The starting design is a helical minibinder of 80 residues, set against the ribosomal silencing factor RsfS from Legionellales.

Target sequence: MSEQPLLLKKLVKALDDNQAIDIVTINVTQQTSVTDYMVICSGRSSRHVKAIAELVIEKMKAEGLKALSQNGLETGEWVLVDFGDFVLHVMLADIRSFYNLEGLWQNPSNN

Starting binder: SSEMEEIIEKLKKLLEKLEEMIEEFKESEEEDSPKYIILKAFEITVKKVVRRYEKGGKPLNIEYLERLLDKAEKVVEEIQ

A model of the two together, with the target as the first chain:
């Protein structure tokens, strides 16, 4: 039995509870038999980005989903948390817009 | 299709390069640098795409693969 949809809901709720901005969930599978997710959100400042990431890592660990790796916490400009089945990006808004990871999976014709 | 297979093969080679660059940053203790974070983000993304393809998942939109390849190549070029 897959726990992935329930854990995704818990991740999004944890982000929302910590005031993450513009939370976007993208199904990056784009394949017939496997579901995987990228979750992208913003913080108001580097301190807020760091706080969101730290608190969400702790919350998800309590829910049984340990981060495999995390990078960028010290600067708080772009924090990347690899949960395995989910990849979380917590970013300053200008960093997020510049790299446009969201655009990789969205259908350009449905802008 | 053979076009899709060609793009996947390019992504596999790019993944090897990304992993090499990431290991260099780790050996230099630069894992919190912005350049490391960008490399890691693309390495994770490209790896997932390649692994899903190898497990029999077929990409639904070749345009996504082309954009991923283009952006990842540019990141590698800018850092190298």
């Amino acid at each position: 039995m897959s726990e992935q949809p329930l854990l995704l809901k818990k991740l999004v709720k944890a982000l929302d509870d910590n005031q993450a901005i513009d939370i976007v969930t993208i199904n990056v599978t784009q394949q017939t038999s496997v579901t995987d997710y990228m979750v992208i959100c913003s913080g108001r400042s580097s301190r807020h980005v760091k706080a969101i990431a730290e608190l969400v890592i702790e919350k998800m660990k309590a829910e049984g989903l340990k981060a495999l790796s995390q990078n960028g916490l010290e600067t708080g400009e772009w924090v990347l948390v690899d949960f395995g089945d989910f990849v979380l990006h917590v970013m300053l808004a200008d960093i997020r817009s510049f790299y446009n990871l969201e655009g990789l999976w969205q259908n350009p014709s449905n802008n | 299709s053979s076009e899709m297979e060609e793009i996947i093969e390019k992504l596999k080679k790019l993944l090897e390069k990304l992993e090499e660059m990431i290991e260099e940053f780790k050996e230099s203790e630069e894992e919190d640098s912005p350049k490391y974070i960008i490399l890691k983000a693309f390495e994770i993304t490209v790896k997932k795409v390649v692994r899903r393809y190898e497990k029999g998942g077929k990409p639904l939109n070749i345009e996504y693969l082309e954009r991923l390849l283009d952006k990842a190549e540019k990141v590698v070029e800018e850092i190298q």

The binder's second helix lies across the target's strands. Its I37, I38, A41 and I44 cover a largely hydrophobic patch formed by target W78, L80, V87 and Y99, while F42 and T45 meet target L101 and W105. Further along, binder K48 hydrogen-bonds to the backbone of target G84, and R52 forms a salt bridge with target D36. A binder loop touches target Q30, and the third helix brings Y64, R67 and K71 against target L104.

All structures are predicted, and each outcome comes from comparing modelled interfaces, not from measurement. Every round mutates the binder's parent sequence, meaning the best design so far.

## Round 1

A41→K/L68→M makes the modelled interaction much weaker, and the parent sequence stays. The variant has no reliable placement, so its contacts are unknown. A41 rests against target W78, where a long, charged lysine may be hard to bury, but the change at L68, which only grazes target L104, could also contribute.

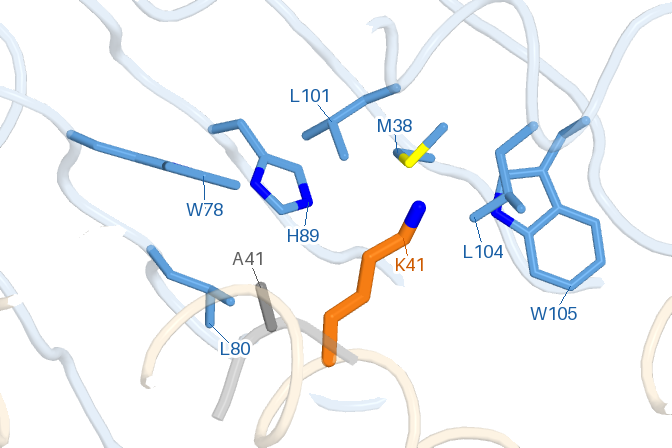
A41→K near target W78, L80 and H89, with the old side chain gray, the new one orange and target residues blue. These views use one predicted model apiece and draw its polar contacts as dashes; the text follows the consensus of the predictions, so the two can differ.

## Round 2

With K48→Y/L60→F/Y64→F, computed binding goes down, and the variant is dropped. Y48 hydrogen-bonds to target D36 but gives up the lysine's contacts with target G84 and V87. F60 loses the backbone hydrogen bond to target Q30, while F64 keeps the tyrosine's partners. Removing a positive charge from this acidic edge of the target is a plausible cost.

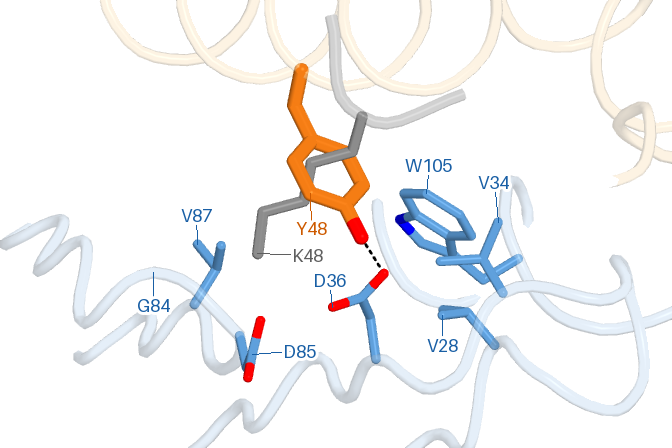
K48→Y among target D36, G84 and V87.

## Round 3

R52→K/L60→I leaves computed binding about level and is not adopted. Lysine preserves the salt bridge to target D36, suggesting that either basic residue serves. I60 loses the hold on target Q30. Elsewhere, binder K48 gains a salt bridge to target D82, and K40 leaves target L80.

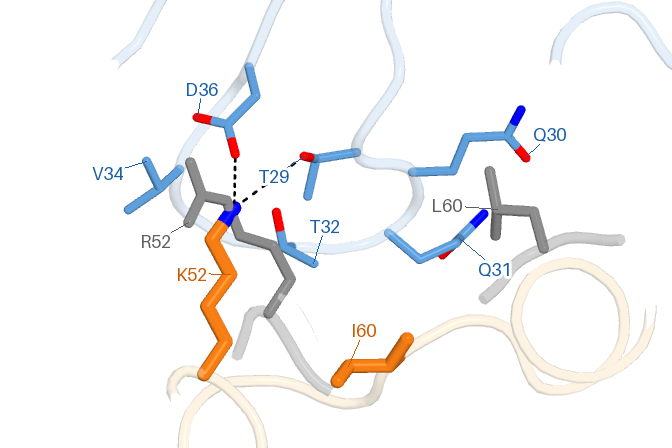
R52→K/L60→I beside target T29, Q30, Q31 and D36.

## Round 4

K40→N/K48→F/K58→L underperforms badly in silico and is discarded. The prediction cannot place this variant with confidence. Three lysines go at once, including those touching target L80 and G84. Phenylalanine cannot donate K48's hydrogen bond, although that loss is not tested alone.

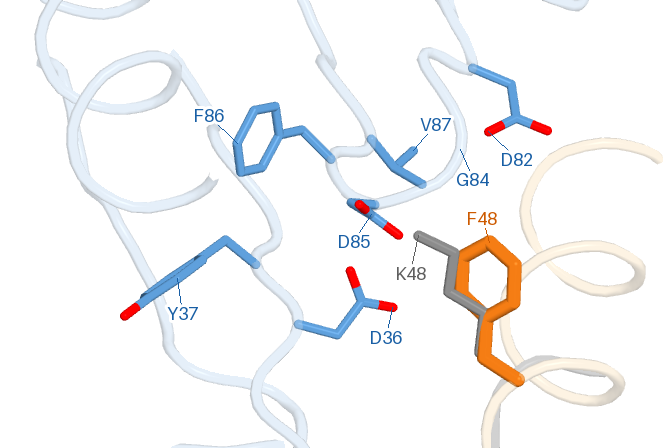
K48→F, overlaid on the parent pose, near target D36, D82, G84 and V87.

## Round 5

The modelled interaction is essentially unchanged by R52→K/L60→A, so the parent sequence stands. K52 again pairs with target D36, and alanine only brushes target Q30 and Q31. Together with round 3, this suggests that the leucine at binder position 60 contributes little.

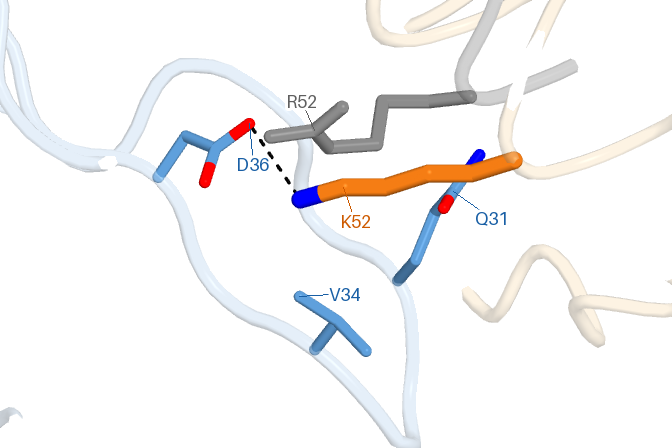
R52→K with target Q31, V34 and D36.

## Round 6

T45→M/R67→N strengthens the modelled interaction and becomes the parent sequence. Threonine reached target W105, and the longer, flexible methionine reaches target L104 as well. N67 gives up the arginine's hydrogen bonds to the backbone of target L104 and Q106. Better hydrophobic packing at position 45 is the likelier source of the gain, though neither mutation is isolated.

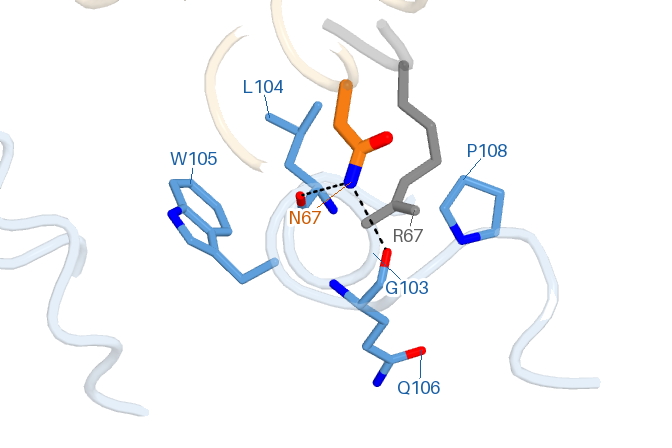
R67→N beside target L104, W105 and Q106.

## Round 7

Computed binding goes up with A41→N/P59→H/N67→K, and all three are carried forward. A41 had only a faint hold on the target. Asparagine now lies against target W78 and L80 while hydrogen-bonding to target N71 and the W78 backbone, so a polar group finds partners within a hydrophobic patch.

H59, which has the backbone NH that proline lacks, forms a main-chain hydrogen bond with target Q30. K67 bonds to the backbone of target Q106. The pose also shifts: binder I37 gains a backbone hydrogen bond to target N71, and M45 now lies against target W78 and H89. No single mutation can be credited.

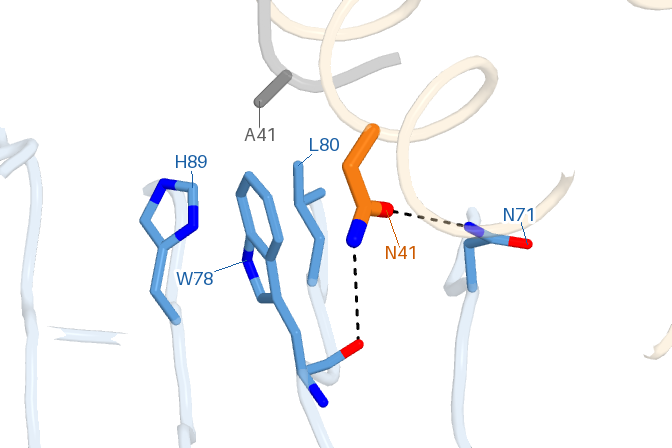
A41→N among target N71, W78, L80 and H89.

## Round 8

I37→N/M45→Y sends computed binding sharply down and is set aside. N37 adds hydrogen bonds to target N71 and T75 but loses the isoleucine's packing along the target's G72–T75 loop. Y45 leaves target W78 and H89 for M38 and L101, and binder H59 loses its backbone bond to target Q30. The new hydrogen bonds apparently do not repay these losses.

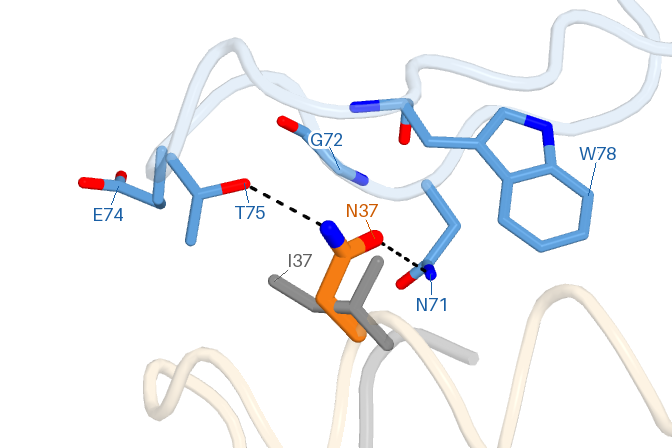
I37→N next to target N71, G72, E74 and T75.

## Round 9

I38→K/M45→F underperforms the parent sequence in silico and is not kept. K38 gains a salt bridge to target E77 and still touches target Y99. Like tyrosine before it, F45 abandons target W78 and H89 for M38 and L101. The pose moves, and binder I37 loses its bond to target N71. A rigid ring may fit position 45 less well than methionine does.

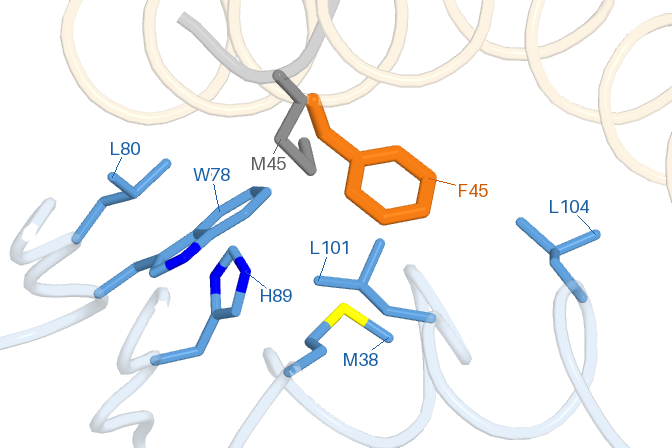
M45→F among target M38, W78, H89, L101 and L104.

## Round 10

The modelled interaction gets far weaker with N41→I/F42→E/L60→N, leaving the parent sequence in place. I41 makes broad nonpolar contact but cannot form the asparagine's bonds to target N71 and W78. E42 loses the aromatic packing against target W78 and Y99 and puts a charge beside target W105. Both changes plausibly hurt, and the pose shifts. Position 60 remains marginal.

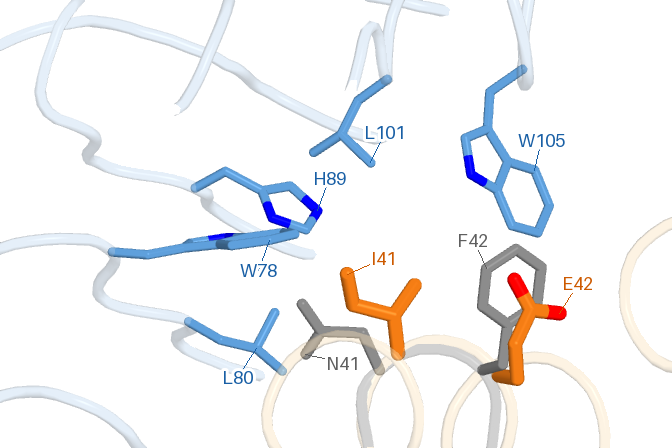
N41→I/F42→E, with the old binder overlaid on the new pose, near target W78, L80, H89 and W105.

## Round 11

E63→N/K67→N outperforms in silico, giving a new parent sequence. E63 only skimmed the target, whereas N63 rests against target P108, as do binder E66 and N67. N67 hydrogen-bonds to the backbones of both target L104 and Q106, where lysine bonded only to Q106. Asparagine made little contact here in round 6, so its fit seems to depend on the shifted pose or on its new neighbor.

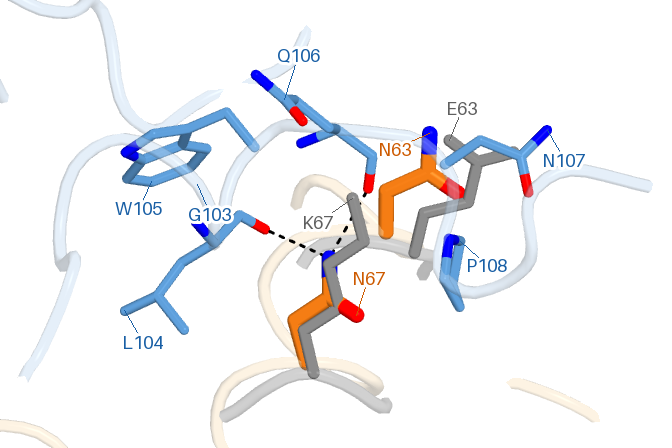
E63→N/K67→N beside target L104, Q106, N107 and P108.

## Round 12

I37→Y/N41→M/K71→V lowers computed binding greatly and is rejected. Y37 gains a hydrogen bond to target E74 but loses the backbone bond to target N71. M41 keeps the packing against target W78 and L80 without the asparagine's hydrogen bonds, and V71 loses the lysine's bond to the backbone of target Y99. Binder N63 also leaves target P108. The lost polar anchors probably explain much of the drop.

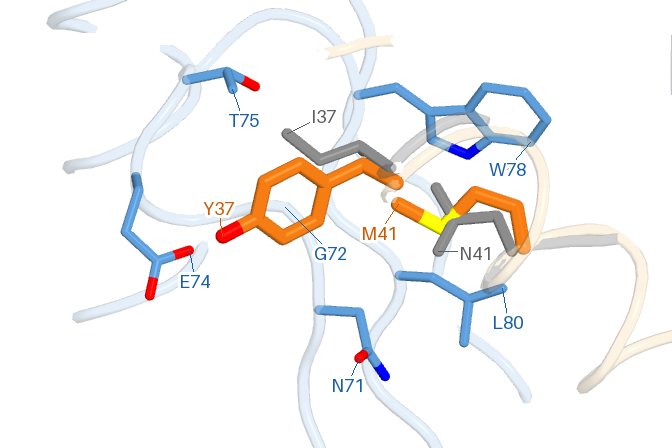
I37→Y/N41→M near target N71, E74, W78 and L80.

## Round 13

With D32→E/K40→R/N41→Q, the modelled interaction weakens markedly, and the parent sequence is retained. E32 gains hydrogen bonds to the target's G72–T75 loop, and R40 trades target N71 for S69. Q41, one methylene longer than asparagine, bonds to target H89 instead of N71 and W78. In the altered pose, binder I37 loses its hold on that loop. Length, as well as polarity, appears to matter at position 41.

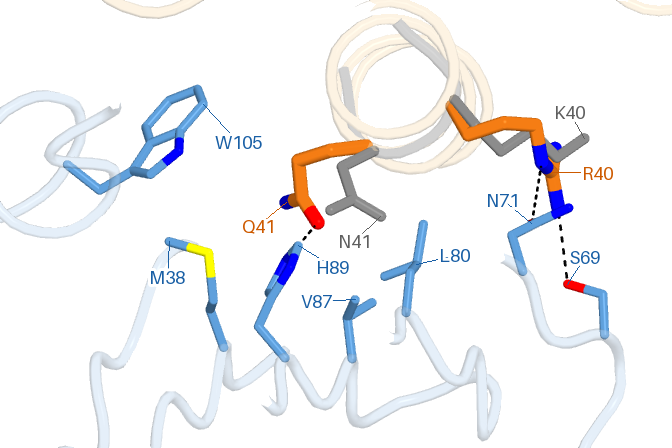
K40→R/N41→Q, with the old binder overlaid on the new pose, near target S69, N71 and H89.

## Round 14

P34→S/H59→N performs about the same in silico and is not carried forward. S34 adds a hydrogen bond to target E77, where proline had no stable contact. N59 still touches target Q31 but loses the histidine's bonds to it and to Q30. These changes may offset each other, or both may be minor.

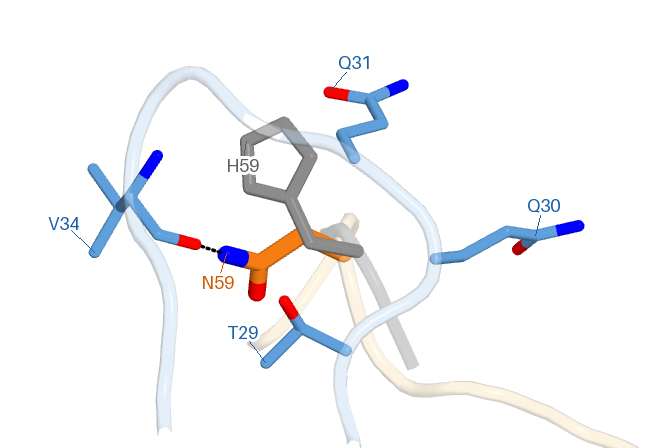
H59→N beside target Q30 and Q31.

## Round 15

Computed binding falls steeply with F42→L/I44→N, which is discarded. No dependable pose emerges. In the parent sequence, F42 lies against target W78 and Y99, and I44 against target L80. Shrinking one and making the other polar probably erodes the hydrophobic center of the interface.

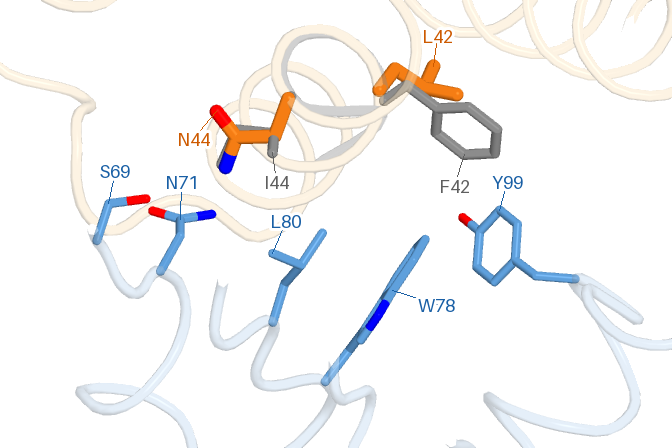
F42→L/I44→N, overlaid on the parent pose, near target W78, L80 and Y99.

## Round 16

D32→K/K35→E has no clear effect on computed binding, and the parent sequence stays. D32 only grazed target T75, while K32 touches target E74 without forming a salt bridge. Position 35 has no lasting target contact in either form. Charge reversals seem to be tolerated at this rim.

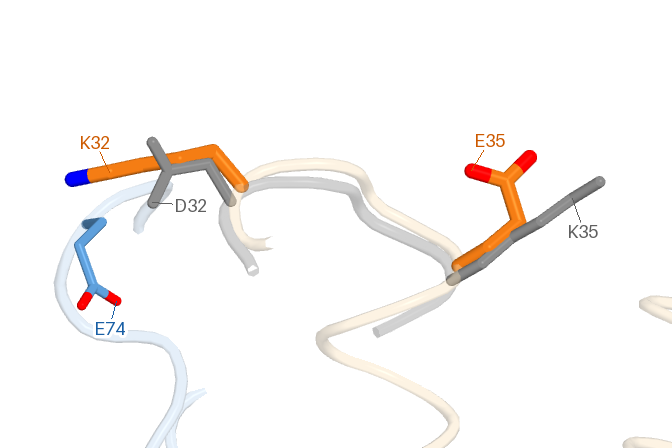
D32→K/K35→E with target E74.

## Round 17

S1→M/E73→R leaves the modelled interaction much as it was and is not adopted. Neither position holds a contact with the target before or after mutation. A new hydrogen bond from binder N63 to target N107 brings no evident benefit.

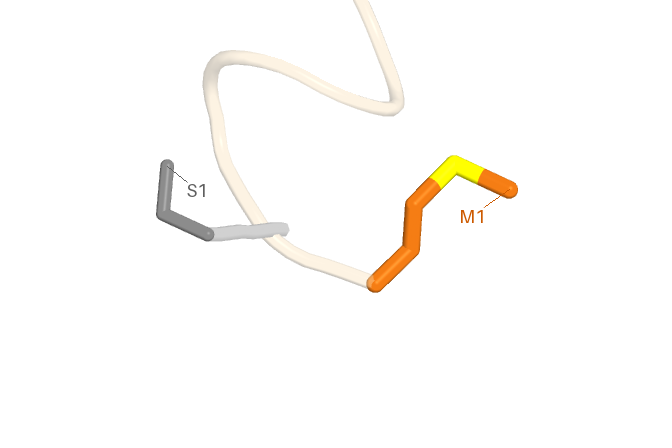
S1→M, with the old binder overlaid on the new pose and no target residue close enough to draw.

## Round 18

With I8→V/D32→K, computed binding holds steady, and the parent sequence is unchanged. Position 8, in the binder's first helix, stays clear of the target. K32 again touches target E74, supporting the view that this contact adds little.

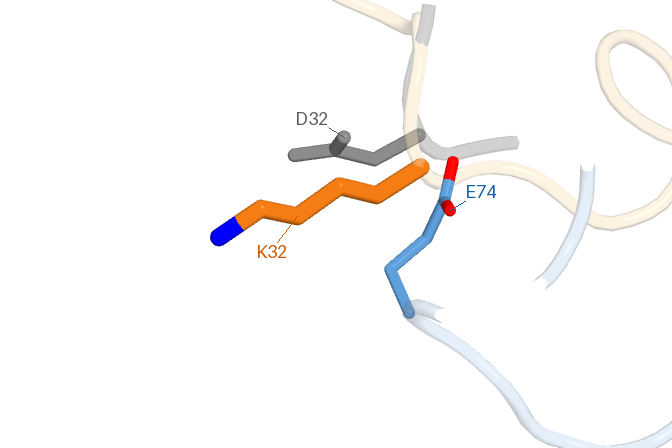
D32→K beside target E74.

## Round 19

D32→H/I37→V/Y64→F is roughly neutral in silico and is not kept. H32 stays marginal. V37 loses target T75 but retains G72 and the backbone bond to target N71. F64 loses target M38 but still covers L104 and W105, so the tyrosine hydroxyl appears dispensable. Binder H59 loses its backbone bond to target Q30 without obvious cost.

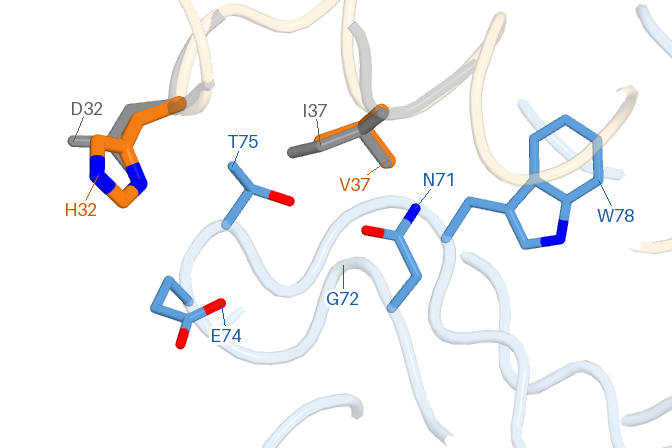
D32→H/I37→V near target N71, G72 and T75.

## Final design

The best design is that of round 11, which carries A41→N/T45→M/P59→H/E63→N/R67→N relative to the start. Its modelled interaction is far stronger than the starting design's, and its interface is predicted with confidence.

Final binder: SSEMEEIIEKLKKLLEKLEEMIEEFKESEEEDSPKYIILKNFEIMVKKVVRRYEKGGKHLNINYLENLLDKAEKVVEEIQ

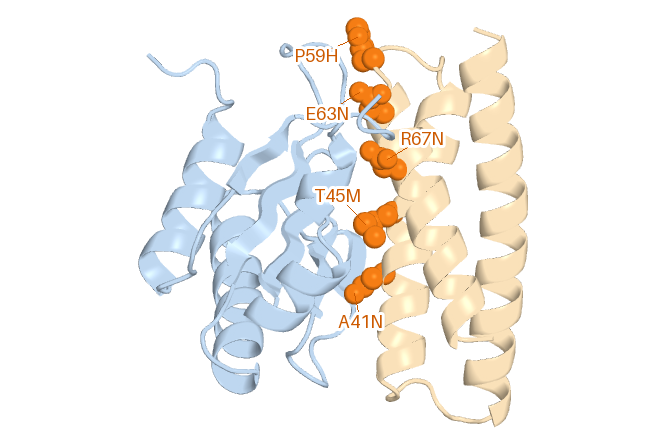
The final complex, with the target pale blue, the binder pale orange and side chains that differ from the start as orange spheres.

The predictions favor a second helix that covers target W78, L80, H89 and Y99 with hydrophobic side chains: I38, an aromatic F42, I44 and a flexible M45. Within that patch they favor asparagine at binder position 41, bonded to target N71 and the W78 backbone, and isoleucine or valine at 37. Basic residues at 48 and 52 suit target D82 and D36. On the third helix, the preferred arrangement has an aromatic ring at 64 against target L104 and W105, asparagines at 63 and 67 along the target's L104–P108 stretch, and K71 reaching the backbone of target Y99. Binder positions 32 and 60 appear permissive.

Because the mutations came in groups, the warnings are inferences. The predictions disfavor longer or nonpolar replacements for N41, aromatic rings at 45 or 48, asparagine or tyrosine at 37, and charged or polar residues at 38, 42 or 44. Extra hydrogen bonds at the rim do not rescue computed binding when the central contacts are lost.